Client: The target is a Zn-ribbon domain-containing OB-fold protein: MEYNFDWHLGYYWSKFLAEMRDNKRFMATKCPQCGTIYMLPRQVCGKCYVEMNDWVEVGPEGTLEGFTIVRFPYVDPNNGGMKEVPFTSIWVKLDGADTRLMHYSNEHDEKDLDVGMRMRAVWAENRTGSIHDVQYFEVIR

The starting minibinder is: GKLSAEQKEAIFEKLFYADEDEEKEVIAEFAKKSEALKSLALLFAEQVRQLKKRSSEEQLEDFLDERLQMFYLFF

Predicted complex (target, then binder):
């Protein structure tokens, strides 16, 4: 288990991660008032402040909205070790979602990434109920 | 070691509200403390830059609401 940074995950995050583990799908919550679809799922709409109980599937493809390719020495604060570089963090907006998901990509050269590219999740074979059940997002060629 | 949630939040907050000149000073401040803090500050500075470049005000507000959960999964 690679997470222990909140008091606990709560029902919404737990359901989201279980759906990734068990069904290889992304589940989001939709505000019944404004219709905003949050991925990662949230209990309370950030605009209307109402409880969201409408679960909708988003993705599995999305659109790249930003990226950072890290090439400098980086000490991973979650385990204290050196993270292998280069690594690429991305912001992907999954189809149907109104917010962006942060994750990794397998592309590590700026010539191979551009905002607007289509992306899809590459799923781990052995899933444990963590965000890393998606290994990375790859560009759809 | 691991950095505490408070240490990560302090670095992020300083960098998110920094202008270009202040960004350099913030990175230098944390670099004096440790190599781990330097590398995190460099990463957070780049993440903040990309976020601001690629986001509307509404998208920035959504990010600020979620940053602790996302950052602790990856950084």
């Amino acid at each position: 288990m690679e997470y222990n940074f909140d008091w606990h995950l709560g029902y919404y995050w737990s359901k989201f991660l279980a759906e990734m583990r068990d069904n290889k799908r992304f589940m989001a919550t939709k505000c019944p008032q404004c219709g905003t679809i949050y991925m990662l799922p949230r209990q309370v709409c950030g605009k209307c402040y109402v409880e969201m109980n409408d679960w909708v599937e988003v993705g599995p493809e999305g659109t790249l909205e930003g990226f950072t390719i890290v090439r400098f020495p980086y000490v991973d604060p979650n385990n204290g070790g050196m993270k292998e570089v280069p690594f690429t963090s991305i912001w992907v907006k999954l189809d149907g979602a109104d917010t962006r998901l942060m994750h990794y990509s397998n592309e590590h050269d700026e010539k191979d990434l551009d905002v607007g590219m289509r992306m899809r999740a590459v799923w781990a074979e052995n899933r444990t109920g963590s965000i890393h059940d998606v290994q990375y997002f790859e560009v759809i060629r | 070691g691991k950095l505490s949630a408070e240490q990560k939040e302090a670095i992020f907050e300083k960098l998110f509200y920094a202008d270009e000149d202040e960004e350099k000073e913030v990175i230098a401040e944390f670099a004096k403390k440790s190599e781990a803090l330097k590398s995190l500050a460099l990463l957070f500075a780049e993440q903040v830059r990309q976020l601001k470049k690629r986001s509307s005000e509404e998208q920035l507000e959504d990010f600020l609401d979620e940053r602790l959960q996302m950052f602790y999964l990856f950084f």

Consultant: All structures here are models, and the effects on binding are estimates that no experiment has tested.

Client: The first step swaps the binder's glutamine 50 to arginine and aspartate 62 to serine. What happens?

Consultant: The pair is predicted to bind far worse, with no reliable placement on the target. Gln50 originally grazes the target's Phe67 and Thr68, while Asp62 rests against its Thr99. Either swap could be responsible.

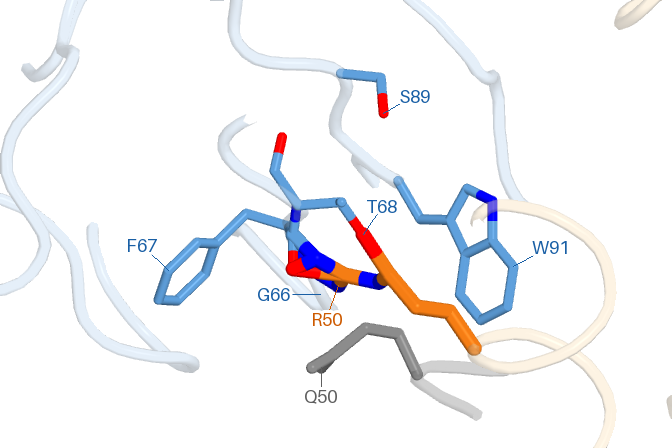
Glutamine 50 to arginine near the target's Phe67 and Thr68, with the old side chain gray, the new orange and target residues blue. The close-ups each come from a single predicted structure, whose polar contacts are dashed; a bond that most other predictions lack is treated as absent in the text.

Client: What about serine 39 to lysine with leucine 51 to glutamate?

Consultant: That ranks far worse, and the binding mode becomes uncertain. Ser39 hydrogen-bonds to the target's Val75 backbone, and Leu51 lies against its Trp91. A long lysine may not fit the first site, and a charge may not suit the second.

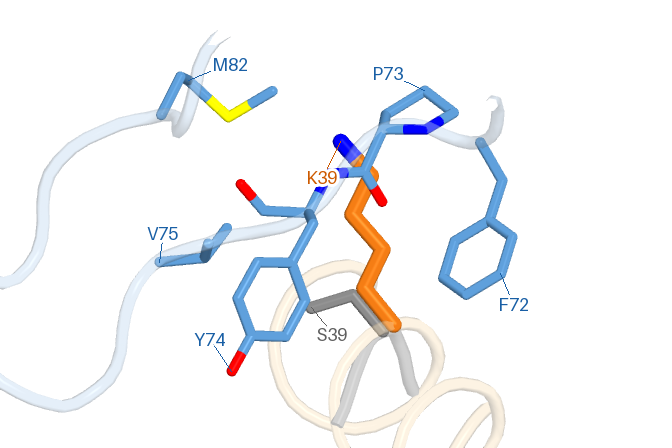
Serine 39 to lysine, overlaid on the earlier pose, near the target's Tyr74 and Val75.

Client: And lysine 2 to alanine with phenylalanine 63 to glycine?

Consultant: Expect a much weaker binder, with no dependable pose. The swaps strip away side chains that meet the target's Asn78 and Trp91, respectively. Glycine may also loosen the binder's fourth helix.

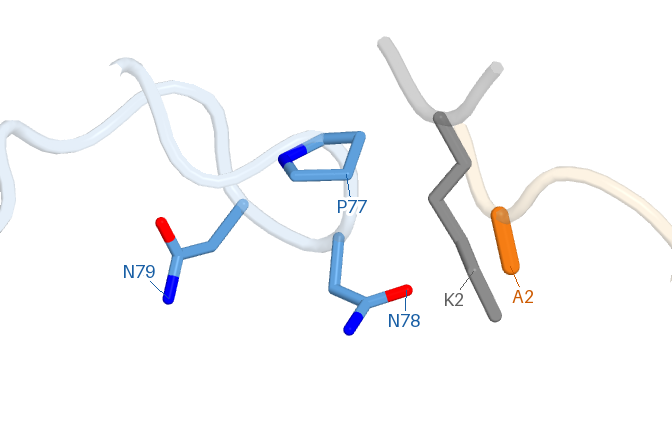
Lysine 2 to alanine beside the target's Pro77, Asn78 and Asn79.

Client: How does phenylalanine 63 to leucine do alone?

Consultant: It is predicted to be very damaging, again leaving the pose unresolved. Leucine is still hydrophobic, so the site by the target's Trp91 seems to need the ring's size or flat shape.

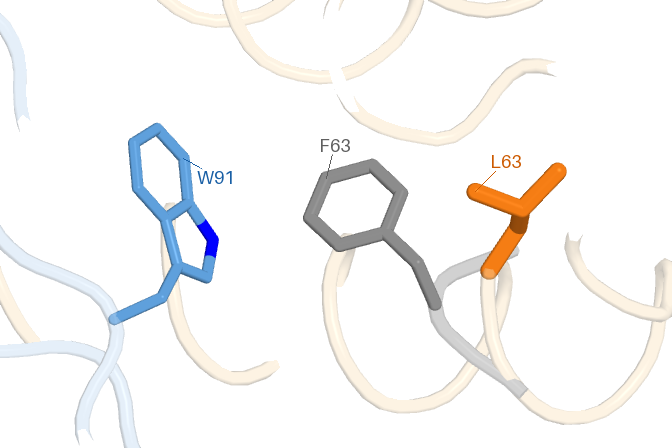
Phenylalanine 63 to leucine beside the target's Trp91.

Client: What does glutamine 59 to serine do?

Consultant: It is expected to hurt badly, and the binder finds no clear position. Gln59 only brushes the target's Glu65 and Arg100, so its contacts don't explain so large a loss.

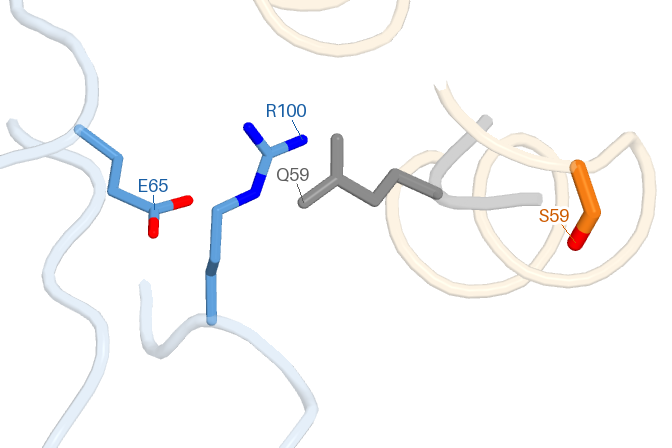
Glutamine 59 to serine, overlaid on the earlier pose, near the target's Glu65 and Arg100.

Client: And leucine 51 to histidine?

Consultant: This variant is predicted to bind far worse, with no trustworthy pose. Both polar replacements tried here fare poorly, suggesting a preference for a nonpolar partner beside the target's Trp91, though only histidine is tested alone.

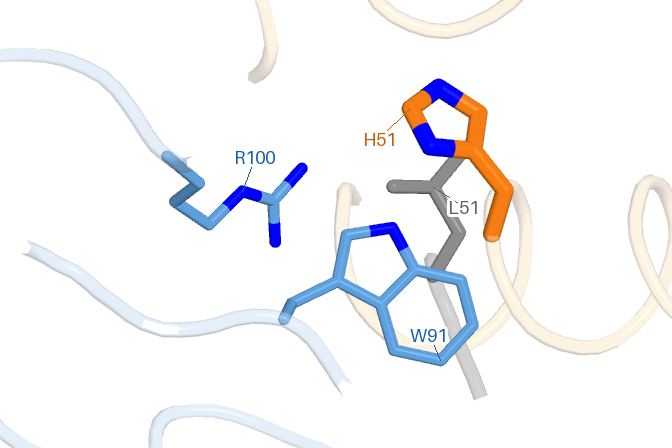
Leucine 51 to histidine near the target's Trp91 and Arg100.

Client: What about serine 55 to lysine with phenylalanine 75 to tyrosine?

Consultant: The pair ranks worse, so the starting design remains the running best. Position 55 trades a hydrogen bond with the target's Arg100 for one with its Glu65 backbone, and position 75 eases away from its Tyr74. The binder's Glu66 gains a salt bridge, but its Glu58 loses one.

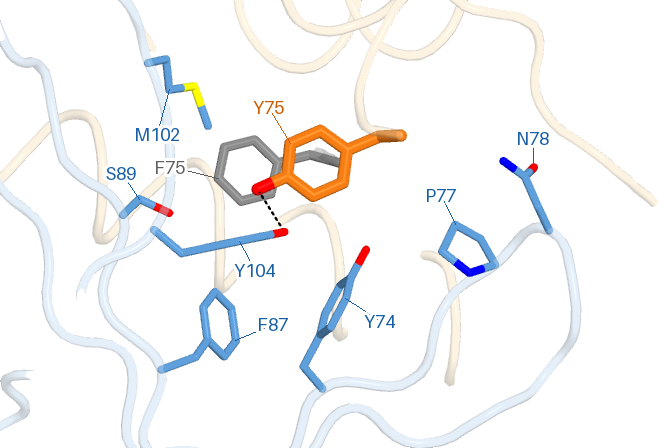
Phenylalanine 75 to tyrosine near the target's Tyr74 and Asn78.

Client: Next, lysine 2 to tyrosine with arginine 54 to asparagine?

Consultant: This is expected to be a stronger binder and becomes the running best. Tyr2 keeps the contact with the target's Asn78. Asn54 gives up a backbone hydrogen bond to the target's Arg100, while the binder's Gln50 gains one to the target's Phe67 backbone. Removing a positive charge near Arg100 may help, but neither swap is isolated.

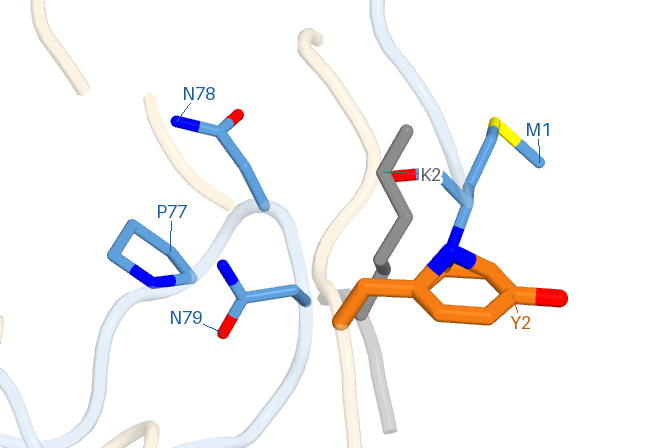
Lysine 2 to tyrosine beside the target's Pro77, Asn78 and Asn79.

Client: From there, leucine 3 to tyrosine with glutamate 58 to tryptophan?

Consultant: Predicted binding is worse. Tyr3 still meets the target's Pro77, but its backbone hydrogen bond moves to neighboring Asn78. Trp58 finds no stable partner, whereas glutamate lay near the target's positive Lys47. The binder shifts, and its Lys8 loses hold of Pro77 and Asn78.

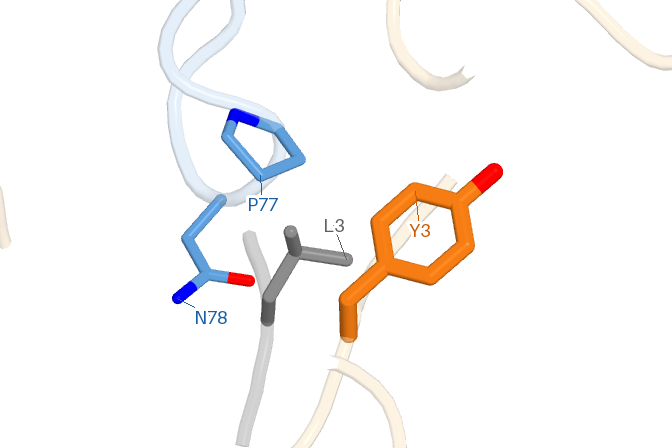
Leucine 3 to tyrosine beside the target's Pro77 and Asn78.

Client: How about glycine 1 to asparagine with phenylalanine 74 to tyrosine?

Consultant: They are predicted to be tolerated, without displacing the running best. Asn1 makes no lasting contact. Tyr74 on the binder adds hydrogen bonds to the target's His103 and Met102 backbone but loses contact with its Tyr104 and His132, perhaps an even trade.

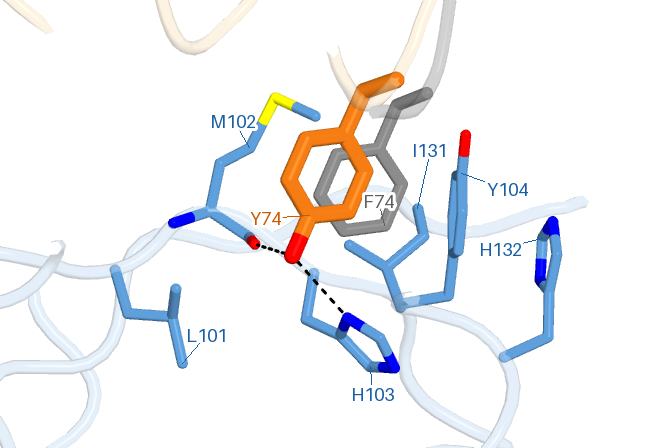
Phenylalanine 74 to tyrosine among the target's Met102, His103, Tyr104, Ile131 and His132.

Client: And leucine 43 to phenylalanine?

Consultant: That is predicted to be advantageous and joins the running best. Leucine meets the target's Tyr74, while phenylalanine also reaches its Val70 and Phe87 as the pose adjusts. The larger ring probably fills this hydrophobic patch better.

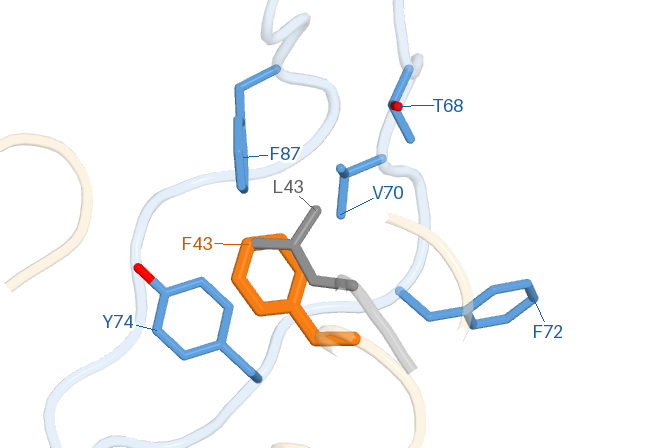
Leucine 43 to phenylalanine near the target's Val70, Tyr74 and Phe87.

Client: What happens with phenylalanine 63 to isoleucine?

Consultant: It ranks worse. Phe63 now only skims the target's Trp91 and Met102, and isoleucine keeps no consistent contact at all. As with leucine and glycine, the missing ring may matter, possibly for the binder's own fold too.

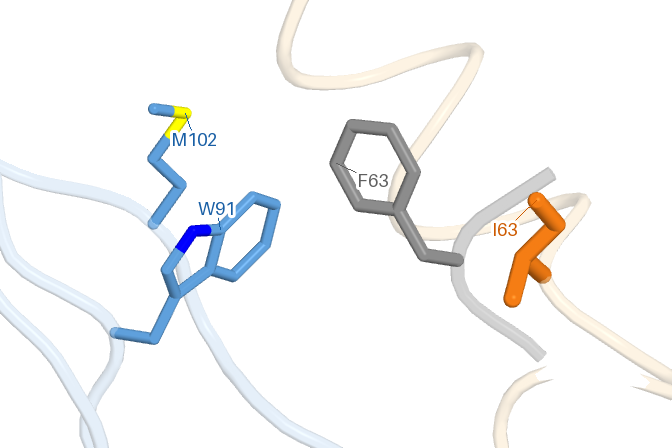
Phenylalanine 63 to isoleucine near the target's Trp91 and Met102.

Client: And glycine 1 to serine with glutamate 46 to serine?

Consultant: Together they are expected to hurt greatly. Ser1 stays loosely by the target's Asn78, and position 46 exchanges a faint contact with the target's Thr68 for one with its Tyr74. The pose shifts and the binder's Lys8 loses its salt bridge to the target's Asp76, but the contacts hardly explain the size of the drop.

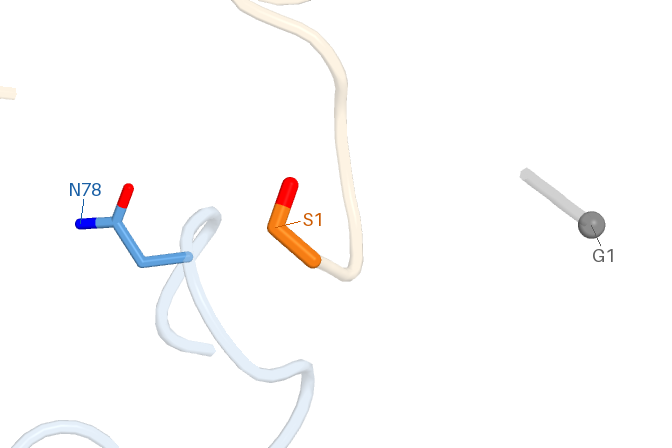
Glycine 1 to serine beside the target's Asn78, with the old binder overlaid on the new pose.

Client: What about phenylalanine 43 to asparagine with glutamate 66 to serine?

Consultant: A far weaker binder is expected. Asn43 retains the target's Tyr74 but no longer reaches its Val70 or Phe87, and Ser66 cannot keep glutamate's salt bridge to the target's Arg42. Both losses plausibly contribute.

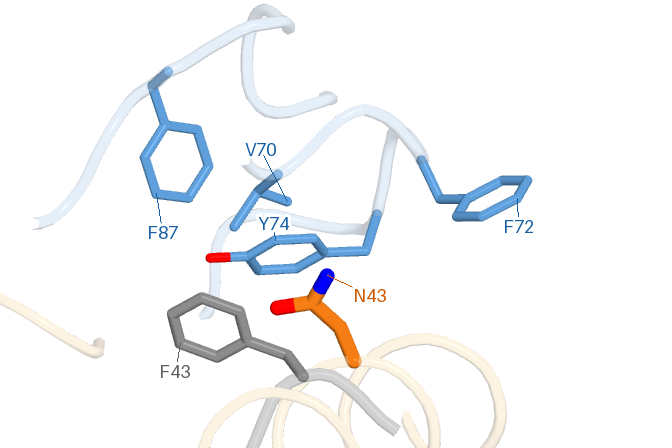
Phenylalanine 43 to asparagine near the target's Val70, Tyr74 and Phe87.

Client: And phenylalanine 75 to tyrosine by itself?

Consultant: It is predicted to bind far worse, with no convincing pose. Phe75 sits against the target's Tyr74, where an added hydroxyl may lack room or a partner. That would also fit the earlier step containing this swap.

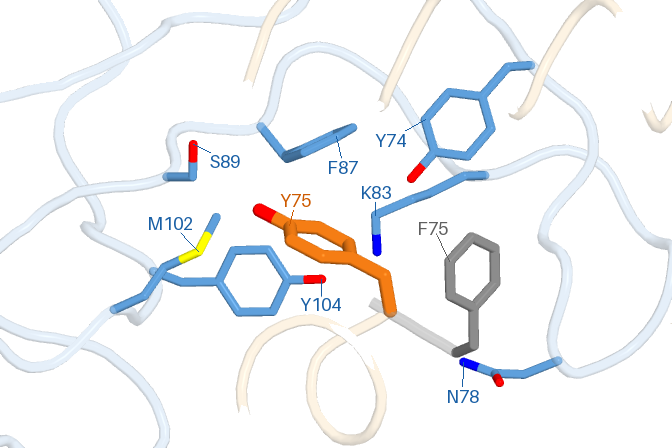
Phenylalanine 75 to tyrosine near the target's Tyr74, Phe87 and Met102.

Client: How does glutamine 69 to glutamate fare?

Consultant: It ranks about level, so the running best stands. Still touching the target's Trp13, glutamate gains a salt bridge to its Arg42 but loses contact with its Leu40 and Met102, including a backbone hydrogen bond that it cannot donate. The pose shifts, and the changes seem to cancel.

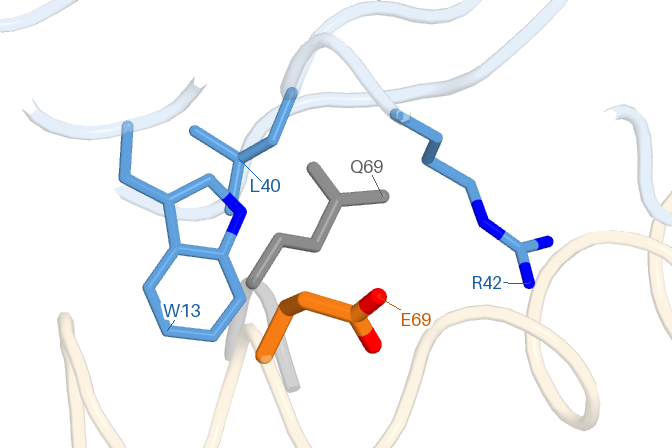
Glutamine 69 to glutamate near the target's Trp13, Leu40 and Arg42, with the old binder overlaid on the new pose.

Client: And glycine 1 to serine with glutamine 47 to glutamate?

Consultant: This pair is predicted to bind better, and both swaps are kept. Gln47 hydrogen-bonds to the target's Ser89, while Glu47 bonds to its Thr68 and Trp91 too, plausibly because a carboxylate suits their hydroxyl and indole donors. As the binder shifts, Ser1 and Tyr2 settle against the target's Asn78 loop. Ser1 also appears in a much poorer variant, so Glu47 is a tempting explanation, but it is never tested alone.

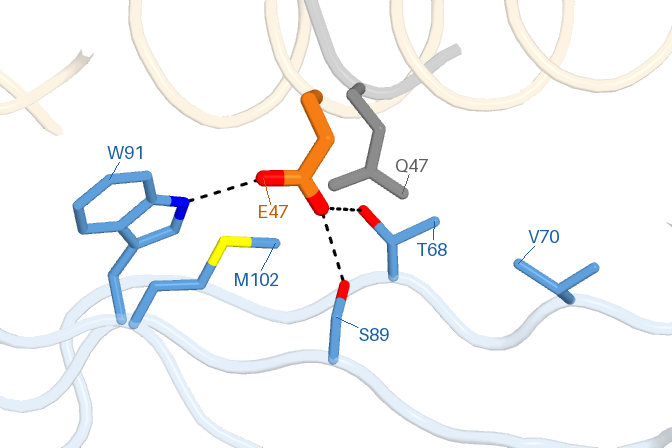
Glutamine 47 to glutamate among the target's Thr68, Ser89 and Trp91.

Client: Which design comes out on top?

Consultant: That last one, carrying Ser1, Tyr2, Phe43, Glu47 and Asn54. It ranks far better than the start, and its interface is modeled with confidence: SYLSAEQKEAIFEKLFYADEDEEKEVIAEFAKKSEALKSLALFFAEEVRQLKKNSSEEQLEDFLDERLQMFYLFF

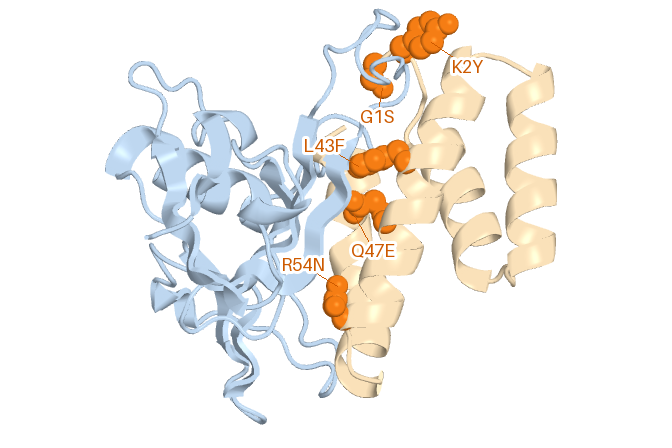
The final complex, with the target pale blue, the binder pale orange and the changed side chains as orange spheres.

Client: So what does this target want from a binder?

Consultant: The predictions favor a hydrophobic center with well-matched polar contacts. On the binder, that means an aromatic ring at 43 for the target's Val70 and Tyr74, phenylalanine at 63 by its Trp91, leucine at 51 and phenylalanine at 75. Position 74, facing the target's Met102 and Ile131, appears to accept phenylalanine or tyrosine.

Paired swaps, which are weaker evidence, favor glutamate at 47 for the target's Thr68, Ser89 and Trp91, tyrosine at 2 along its Pro77 to Gly80 loop, and asparagine at 54. They also argue for keeping the binder's Ser39, Glu46 and Glu66. Position 69 takes glutamine or glutamate.

The models advise against removing the ring at 63, putting polar side chains at 43 or 51, adding a hydroxyl at 75, or shortening the binder's Gln59 to serine, however slight its starting contacts look.